The target was the bacterial TrpR-like protein YerC/YecD. Its binding site was a largely helical surface with some loop residues, and the binder was a 66-residue minibinder that met it with two helices.

Target sequence: MESYSSKLRSAEADALFDAILSLRSREECYRFFEDICTIAELKSIAQRWDVACKLDDGVTYQEIAQQLSASTATISRVNRCLSYGAGGYRLLLDRKRENEEGR

Starting binder: NEEEGSEEEEEEEFVEKANEAYLAELEKAYISYGRMGDEEMQRWTYEEMESVIADIERRRRRRRAR

Predicted starting complex, target first:
């Protein structure tokens, strides 16, 4: 699949993603996301990413719930996004794995 | 062996409970989008609900065939 066309495309979303693409360090990510998210929102987003990573590593739902204190609904939703979503988790998980393997 | 089989059964029960919890959240979202008149999000939520239900049923059939 060479390109992705979102049904949610808008001028506002495009502008947001352009801003995100301009971030140059982890510190800048913290600054931006702390301003645009509530604390709960940022923790939720970070938790969903951690869940995706653990699922990709083959960790069971029970272990994920125990290790992360993630709700079972969250684990189910993230797993379904990995299988049926827009491919965003897969895209970045593949990049993470490639970086760790030093391809 | 019996200990390994018991762990797999516990995990499958946990997965089913997780899917049911997610379905419950989707049902609440479906009602909320309906009240807001957001037909696009309501449709997407309904499609996701159908997919979760199908997965729950598929896993149940596999457990019964065991």
């Amino acid at each position: 699949m060479e390109s992705y066309s979102s049904k949610l495309r808008s001028a506002e979303a495009d502008a947001l993603f352009d801003a995100i693409l301009s971030l140059r360090s982890r510190e800048e990510c913290y600054r931006f996301f702390e301003d645009i998210c509530t604390i709960a929102e940022l923790k939720s987003i970070a938790q969903r990413w951690d869940v995706a990573c653990k699922l990709d590593d083959g960790v069971t739902y029970q272990e994920i719930a125990q290790q992360l204190s993630a709700s079972t609904a969250t684990i189910s939703r993230v797993n379904r996004c990995l299988s049926y979503g827009a491919g965003g988790y897969r895209l970045l998980l593949d990049r993470k794995r490639e970086n760790e393997e030093g391809r | 062996n019996e200990e390994e089989g018991s762990e797999e059964e516990e995990e499958e029960e946990f997965v089913e409970k997780a899917n049911e919890a997610y379905l419950a959240e989707l049902e609440k979202a479906y009602i909320s989008y309906g009240r807001m008149g957001d037909e696009e999000m309501q449709r997407w939520t309904y499609e996701e609900m159908e997919s979760v239900i199908a997965d729950i049923e598929r896993r149940r059939r596999r457990r019964r065939a065991r």

The binder's first helix lay along the target's Thr60, Tyr61, Gln62, Ala65, Thr72, Ala73, Ser76 and Arg77. Both helices reached the target's Arg80, and the second also touched Lys7 and Leu8. All structures and effects here came from comparing computer predictions of the interface, and none was measured. Each mutant was made from the baseline, meaning the best design up to that point, and compared with it.

## Mutant 1: Glu10Lys + Ala18Pro

In the binder's first helix, Glu10 made a backbone hydrogen bond to the target's Gln62, and Ala18 sat against Tyr61 and Thr72. Under Glu10Lys + Ala18Pro, predicted affinity moved sharply downward, and the binder could not be placed reliably. Proline lacks the amide hydrogen that a helix needs, so it may have distorted the binding face, although the charge reversal at position 10 could also have contributed.

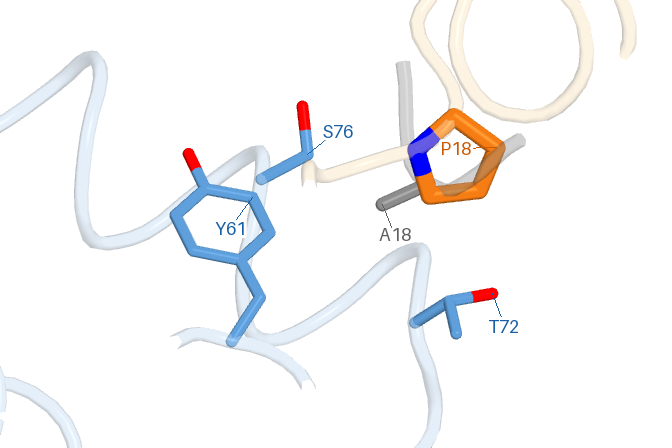
Ala18Pro laid onto the baseline pose beside target Tyr61, Thr72 and Ser76, with the old side chain gray, the new one orange and target residues blue. Dashes in these pictures mark polar contacts in a single prediction; the description keeps to bonds found in a majority of the models.

## Mutant 2: Val15Ile + Lys17Met

Val15 of the first helix leaned on the target's Tyr61, while Lys17 only grazed Thr72. Swapped into the baseline, these edits did not appreciably alter predicted binding. Ile15 kept the Tyr61 contact, as suits a similar branched, nonpolar side chain, and Met17 stayed at the margin.

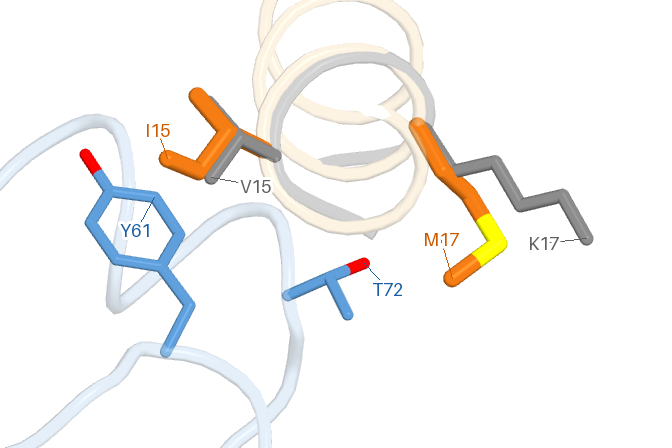
Val15Ile + Lys17Met with target Tyr61 and Thr72.

## Mutant 3: Lys17Ser

Lys17, with its faint contact to the target's Thr72, was next changed alone. The predicted result for Lys17Ser was parity with the baseline. Serine had just as little contact. With lysine, methionine and serine all accepted, this side chain probably contributed little to the interface.

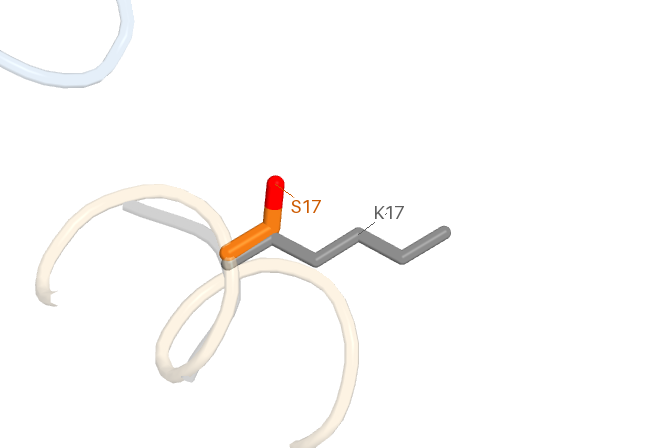
Lys17Ser, with no target residue near enough to be drawn.

## Mutant 4: Glu7Gln + Ser51Asn

The binder's Glu7 brushed the target's Gln62, and Ser51 of the second helix hydrogen-bonded to Arg80. The computed verdict on Glu7Gln + Ser51Asn was an equivalent binder. Gln7 made no lasting contact and Asn51 only skimmed Arg80, which suggested that the serine's hydrogen bond was dispensable.

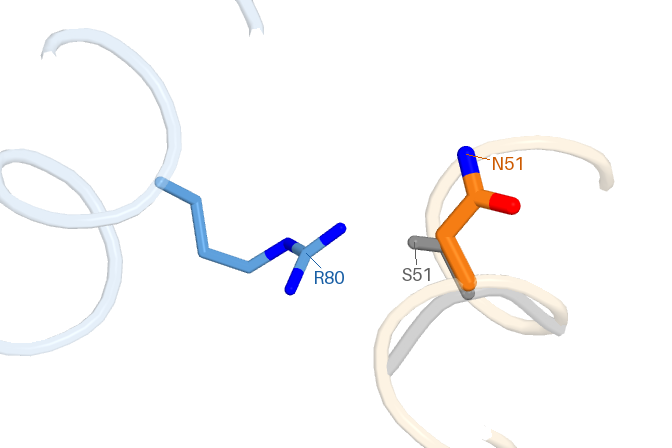
Ser51Asn with target Arg80.

## Mutant 5: Trp44Glu

Trp44 of the second helix rested against the target's Lys7 and Leu8. Once Trp44Glu was introduced, the design became a tighter binder in the prediction. Glu44 gave up the packing and formed a salt bridge with Lys7. A carboxylate probably suited this positively charged loop residue better than a large aromatic ring did. This mutant became the baseline.

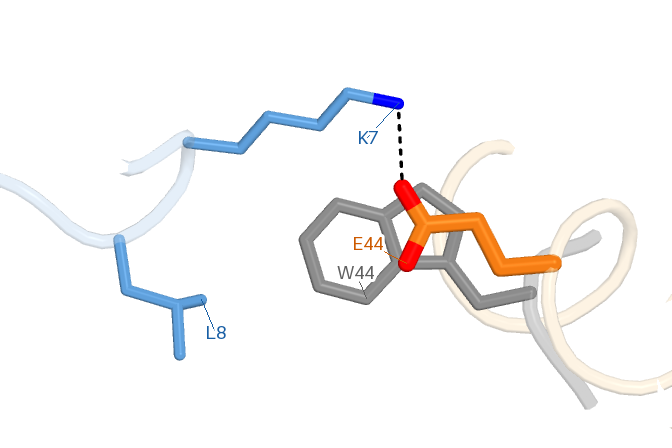
Trp44Glu with target Lys7 and Leu8.

## Mutant 6: Ala18Met

The methyl group of Ala18 was tucked against the target's Tyr61 and Thr72. Following Ala18Met, predicted affinity decreased steeply, and no dependable binding arrangement emerged. The likely cause was crowding: where a helix lies this close to its partner, a long side chain can hold the surfaces apart.

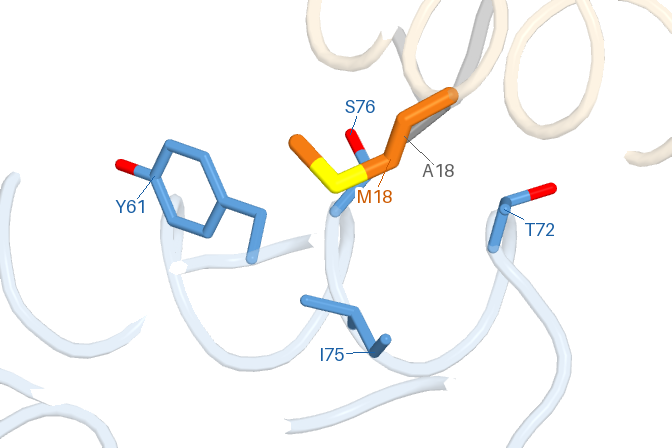
Ala18Met with target Tyr61, Thr72, Ile75 and Ser76.

## Mutant 7: Phe14Lys + Glu48Tyr

Phe14 of the first helix nestled among the target's Tyr61, Gln62, Ala65 and Thr72, and Glu48 of the second formed a salt bridge with Arg80. Under Phe14Lys + Glu48Tyr, modelled affinity fell a long way, leaving the binder's position uncertain. One edit replaced a well-packed ring with a charge, and the other removed an acidic partner of Arg80. Either could have been responsible.

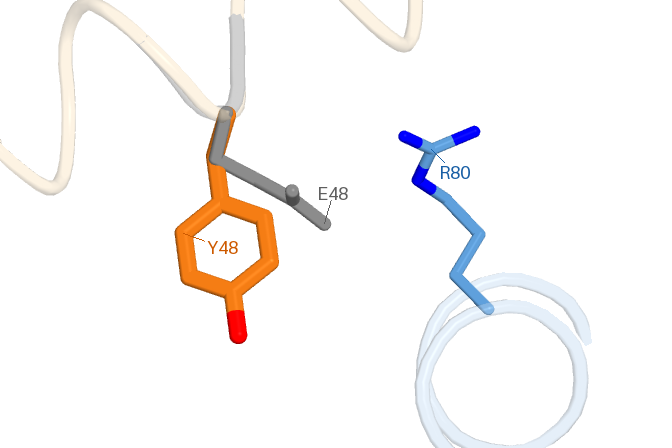
Glu48Tyr laid onto the baseline pose beside target Arg80.

## Mutant 8: Glu40Lys

Glu40 of the second helix lay just within reach of the target's Lys7. Swapped into the baseline, Glu40Lys left predicted binding about the same. Lys40 hydrogen-bonded to the backbone of Lys7, while the binder's Glu10 lost its backbone bond to Gln62. The position was probably peripheral enough to tolerate either charge, and the baseline kept Glu40.

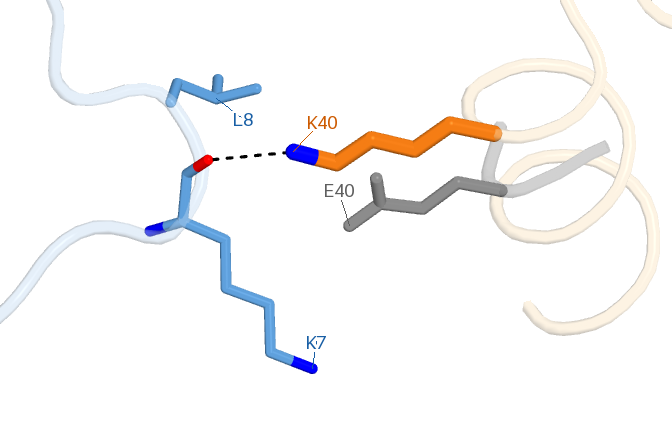
Glu40Lys with target Lys7 and Leu8.

## Mutant 9: Ala18Met + Asn19Glu

Ala18 touched the target's Tyr61 and Thr72, and its neighbor Asn19 hydrogen-bonded to Ser76. For Ala18Met + Asn19Glu, the predicted result was a heavy loss relative to the baseline, with no trustworthy placement of the binder. Ala18Met had done the same alone, so the effect of Glu19 could not be judged.

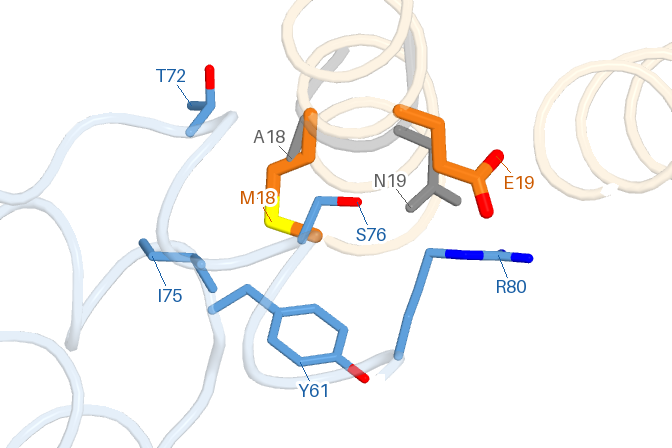
Ala18Met + Asn19Glu with target Tyr61, Thr72, Ile75, Ser76 and Arg80.

## Mutant 10: Glu48Lys

The binder's Glu48 shared the target's Arg80 with Asp55, each forming a salt bridge. The computed verdict on Glu48Lys was a severely impaired binder that did not settle into a convincing position. The edit presumably turned attraction to the arginine into repulsion. Together with the Glu48Tyr mutant, this pointed to a need for negative charge here.

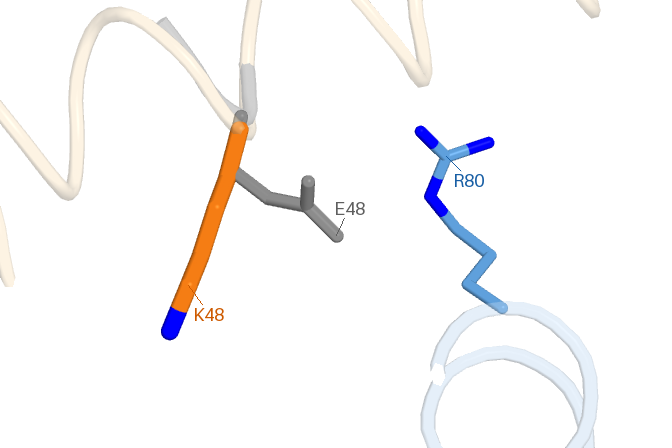
Glu48Lys laid onto the baseline pose beside target Arg80.

## Mutant 11: Tyr22Ile

Tyr22 of the first helix spread across the target's Ala73, Ser76, Arg77 and Arg80. Once Tyr22Ile was introduced, the design was predicted to be a far weaker binder, and its docking became unreliable. A flat aromatic ring can cover a broad surface and stack against arginine side chains. The shorter, branched isoleucine probably could do neither.

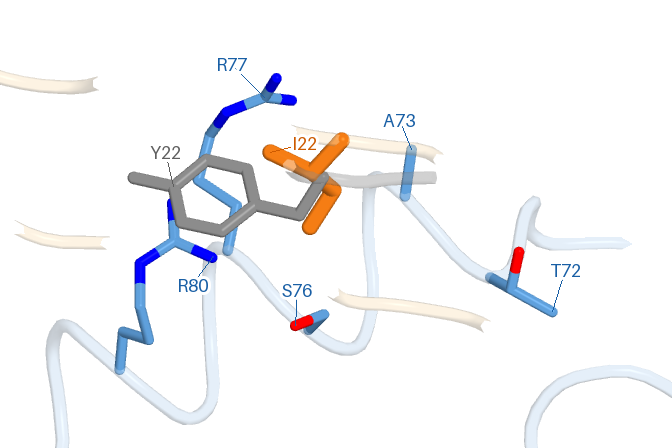
Tyr22Ile with target Thr72, Ala73, Ser76, Arg77 and Arg80.

## Mutant 12: Glu11Asp + Glu44Ile

Glu11 of the first helix lay against the target's Thr60 and Tyr61, and hydrogen-bonded to the backbone of Tyr61 and Gln62 as well as to the Gln62 side chain. Glu44 held the salt bridge to Lys7. Following Glu11Asp + Glu44Ile, predicted affinity decreased greatly.

Asp11 only grazed Gln62, and Ile44 hardly reached Lys7. The binder's Glu10 left Gln62 and took up contacts with Thr60 and Tyr61, including a bond to the Tyr61 backbone, but this did not compensate. Aspartate, one carbon shorter than glutamate, probably could not reach the backbone amides. The lost salt bridge may have added to the cost.

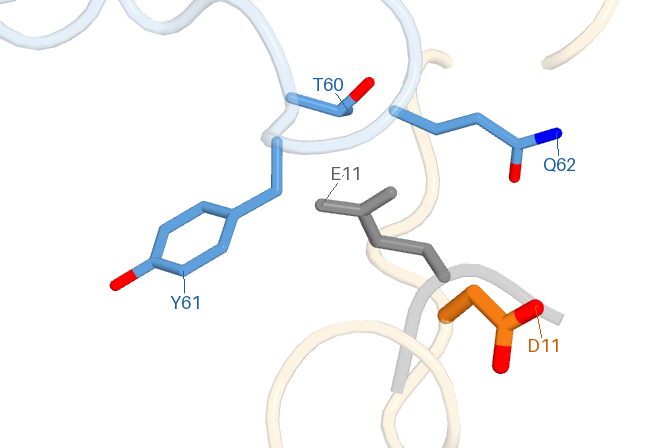
Glu11Asp with target Thr60, Tyr61 and Gln62.

## Mutant 13: Glu25Leu

Glu25 of the first helix rested on the target's Ala73. Under Glu25Leu, predicted affinity did not move appreciably. Leu25 kept that contact, the binder's Asp55 gained a hydrogen bond to Tyr84, and Glu10 lost its bond to Gln62. Alanine offers only a small nonpolar surface, which either side chain could apparently cover. The edit was not kept.

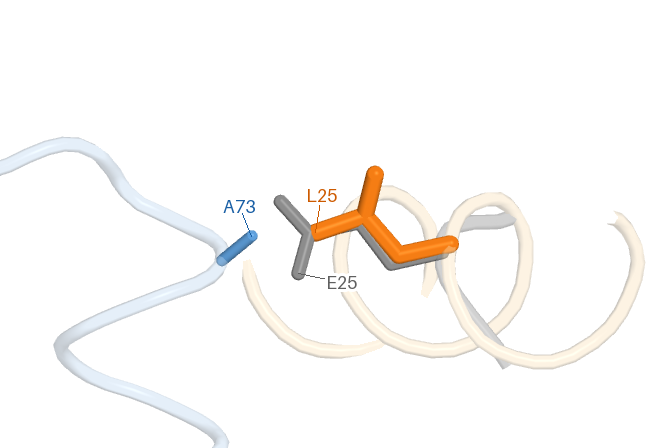
Glu25Leu with target Ala73.

## Mutant 14: Phe14Trp + Glu25Ile

Phe14 fitted among the target's Tyr61, Gln62, Ala65 and Thr72, while Glu25 touched Ala73. Swapped into the baseline, Phe14Trp + Glu25Ile badly impaired predicted binding. Ile25 still met Ala73, but Trp14 lost Tyr61, and both the Glu10 backbone bond and the Glu11 bond to the Gln62 side chain disappeared. Since position 25 had accepted leucine, the oversized ring was the likelier cause, though it was not tested alone.

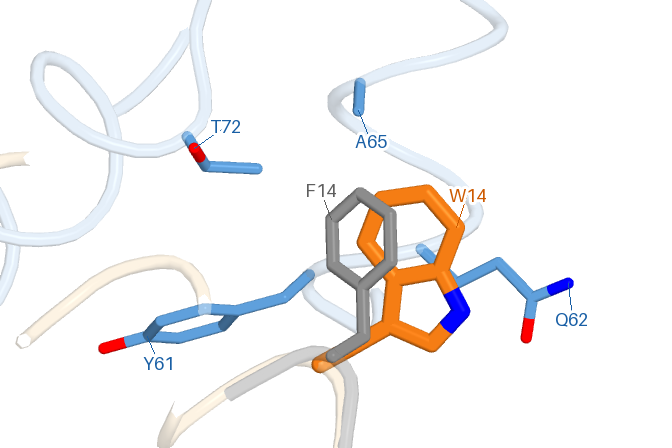
Phe14Trp with target Tyr61, Gln62, Ala65 and Thr72.

## Mutant 15: Val15Ile + Ser51Gly

Val15 contacted the target's Tyr61, and Ser51 hydrogen-bonded to Arg80. For Val15Ile + Ser51Gly, the predicted result was a gain over the baseline. Ile15 stayed on Tyr61, Gly51 bonded to Arg80 through its backbone, and Glu10 lost its bond to Gln62.

Removing the serine side chain may have let the arginine approach the helix more closely. Val15Ile had made no evident difference in mutant 2, but that was with another partner edit and an earlier baseline, so neither edit could be credited alone. Both were carried forward as the new baseline.

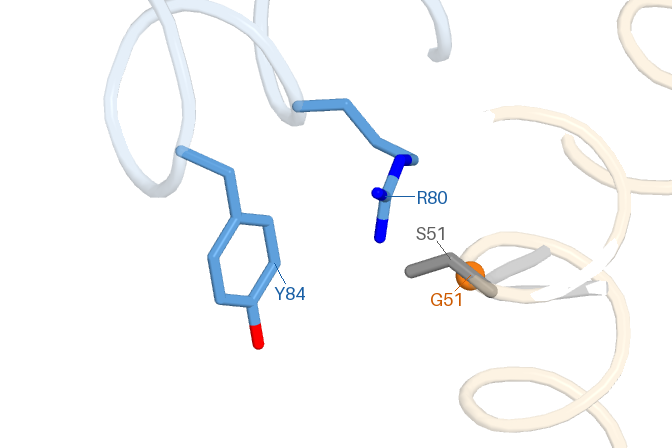
Ser51Gly with target Arg80 and Tyr84.

## Mutant 16: Glu11Met + Asp55Tyr

Glu11 made its hydrogen bonds to the target's Tyr61 and Gln62, and Asp55 of the second helix paired with Arg80. The computed verdict on Glu11Met + Asp55Tyr was a greatly impaired binder with no well-defined position. Methionine has the length of glutamate without its strong hydrogen-bond acceptors, and tyrosine cannot form a salt bridge. Both helices probably lost a polar attachment, in unknown shares.

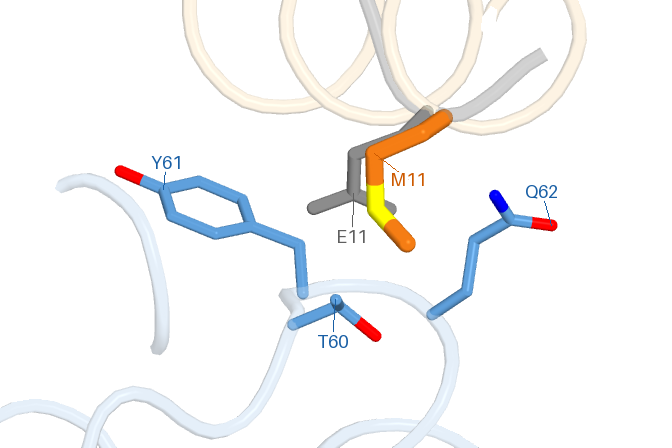
Glu11Met laid onto the baseline pose beside target Thr60, Tyr61 and Gln62.

## Mutant 17: Ala18Val + Val52Met

Ala18 sat against the target's Tyr61 and Thr72, and Val52 of the second helix against Arg80. Once Ala18Val + Val52Met was introduced, the design became a weaker binder in the prediction. Val18 added a contact with Ser76, and Met52 remained on Arg80. However, the binder's Phe14 lost Thr72, Ala21 lost Ala73, and Gly51 lost its bond to Arg80. Valine may have propped the first helix away, a milder form of the crowding inferred for Met18, while Met52 may have disturbed the arginine.

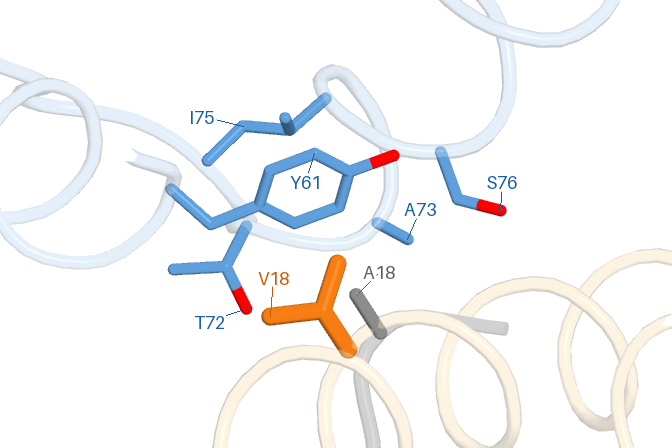
Ala18Val with target Tyr61, Thr72, Ala73, Ile75 and Ser76.

## Mutant 18: Ile15Trp

The binder's Ile15 leaned on the target's Tyr61. Following Ile15Trp, predicted affinity decreased sharply. Trp15 kept Tyr61 and also reached the target's Leu55, Ile75 and Asn79, while the binder's Phe14 came away from Ala65. Fitting the large ring probably shifted the helix, so touching more of the target did not mean a better fit.

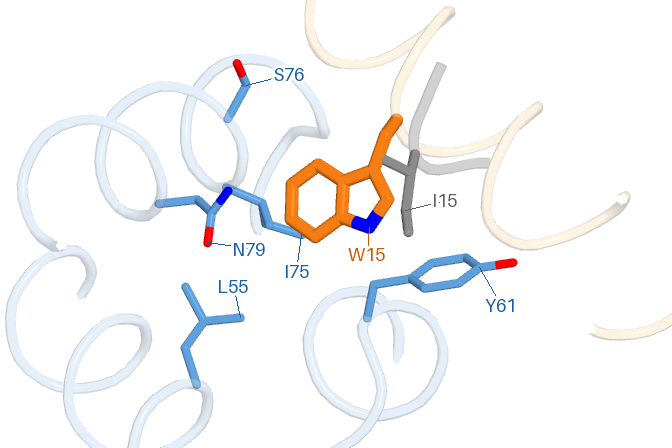
Ile15Trp with target Leu55, Tyr61, Ile75, Ser76 and Asn79.

## What the predictions favor

The best design was mutant 15, carrying Val15Ile + Trp44Glu + Ser51Gly. It was predicted to bind far better than the starting design, and its interface was modelled with confidence.

Final binder: NEEEGSEEEEEEEFIEKANEAYLAELEKAYISYGRMGDEEMQRETYEEMEGVIADIERRRRRRRAR

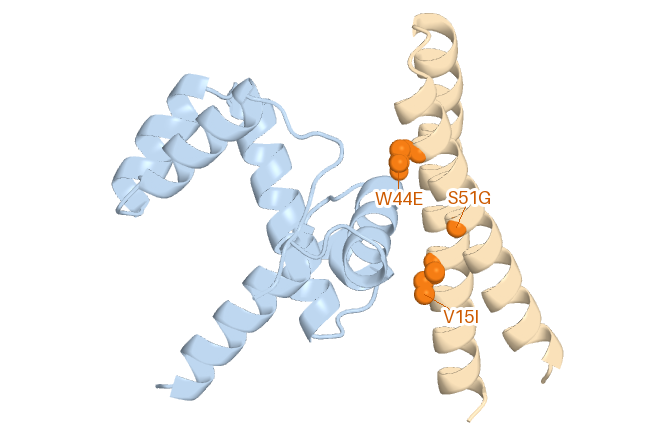
The final complex, with the target pale blue, the binder pale orange and the side chains that differ from the start shown as orange spheres.

On the binder's first helix, the predictions favored a close fit with side chains of the right size: small Ala18 against the target's Tyr61 and Thr72, valine or isoleucine at position 15 on Tyr61, and aromatic Tyr22 across the surface from Ala73 to Arg80. They also favored keeping Phe14 in its niche and Glu11 on the backbone of Tyr61 and Gln62, although those positions were only changed alongside others.

On the second helix, they favored acids facing the target's basic residues, with Glu44 at Lys7 and Glu48 at Arg80. Asp55 also paired with Arg80, and Gly51 offered it a backbone hydrogen bond, but neither was tested alone. Binder positions 7, 17 and 40 looked permissive, as did leucine at 25, and the Glu10 backbone bond appeared expendable.

The predictions argued most clearly against extra bulk at binder positions 15 and 18, replacing the ring at 22 with a short branched side chain, and a positive charge at 48. Paired edits also cautioned against proline at 18, lysine or tryptophan at 14, and shortening or neutralizing the glutamate at 11.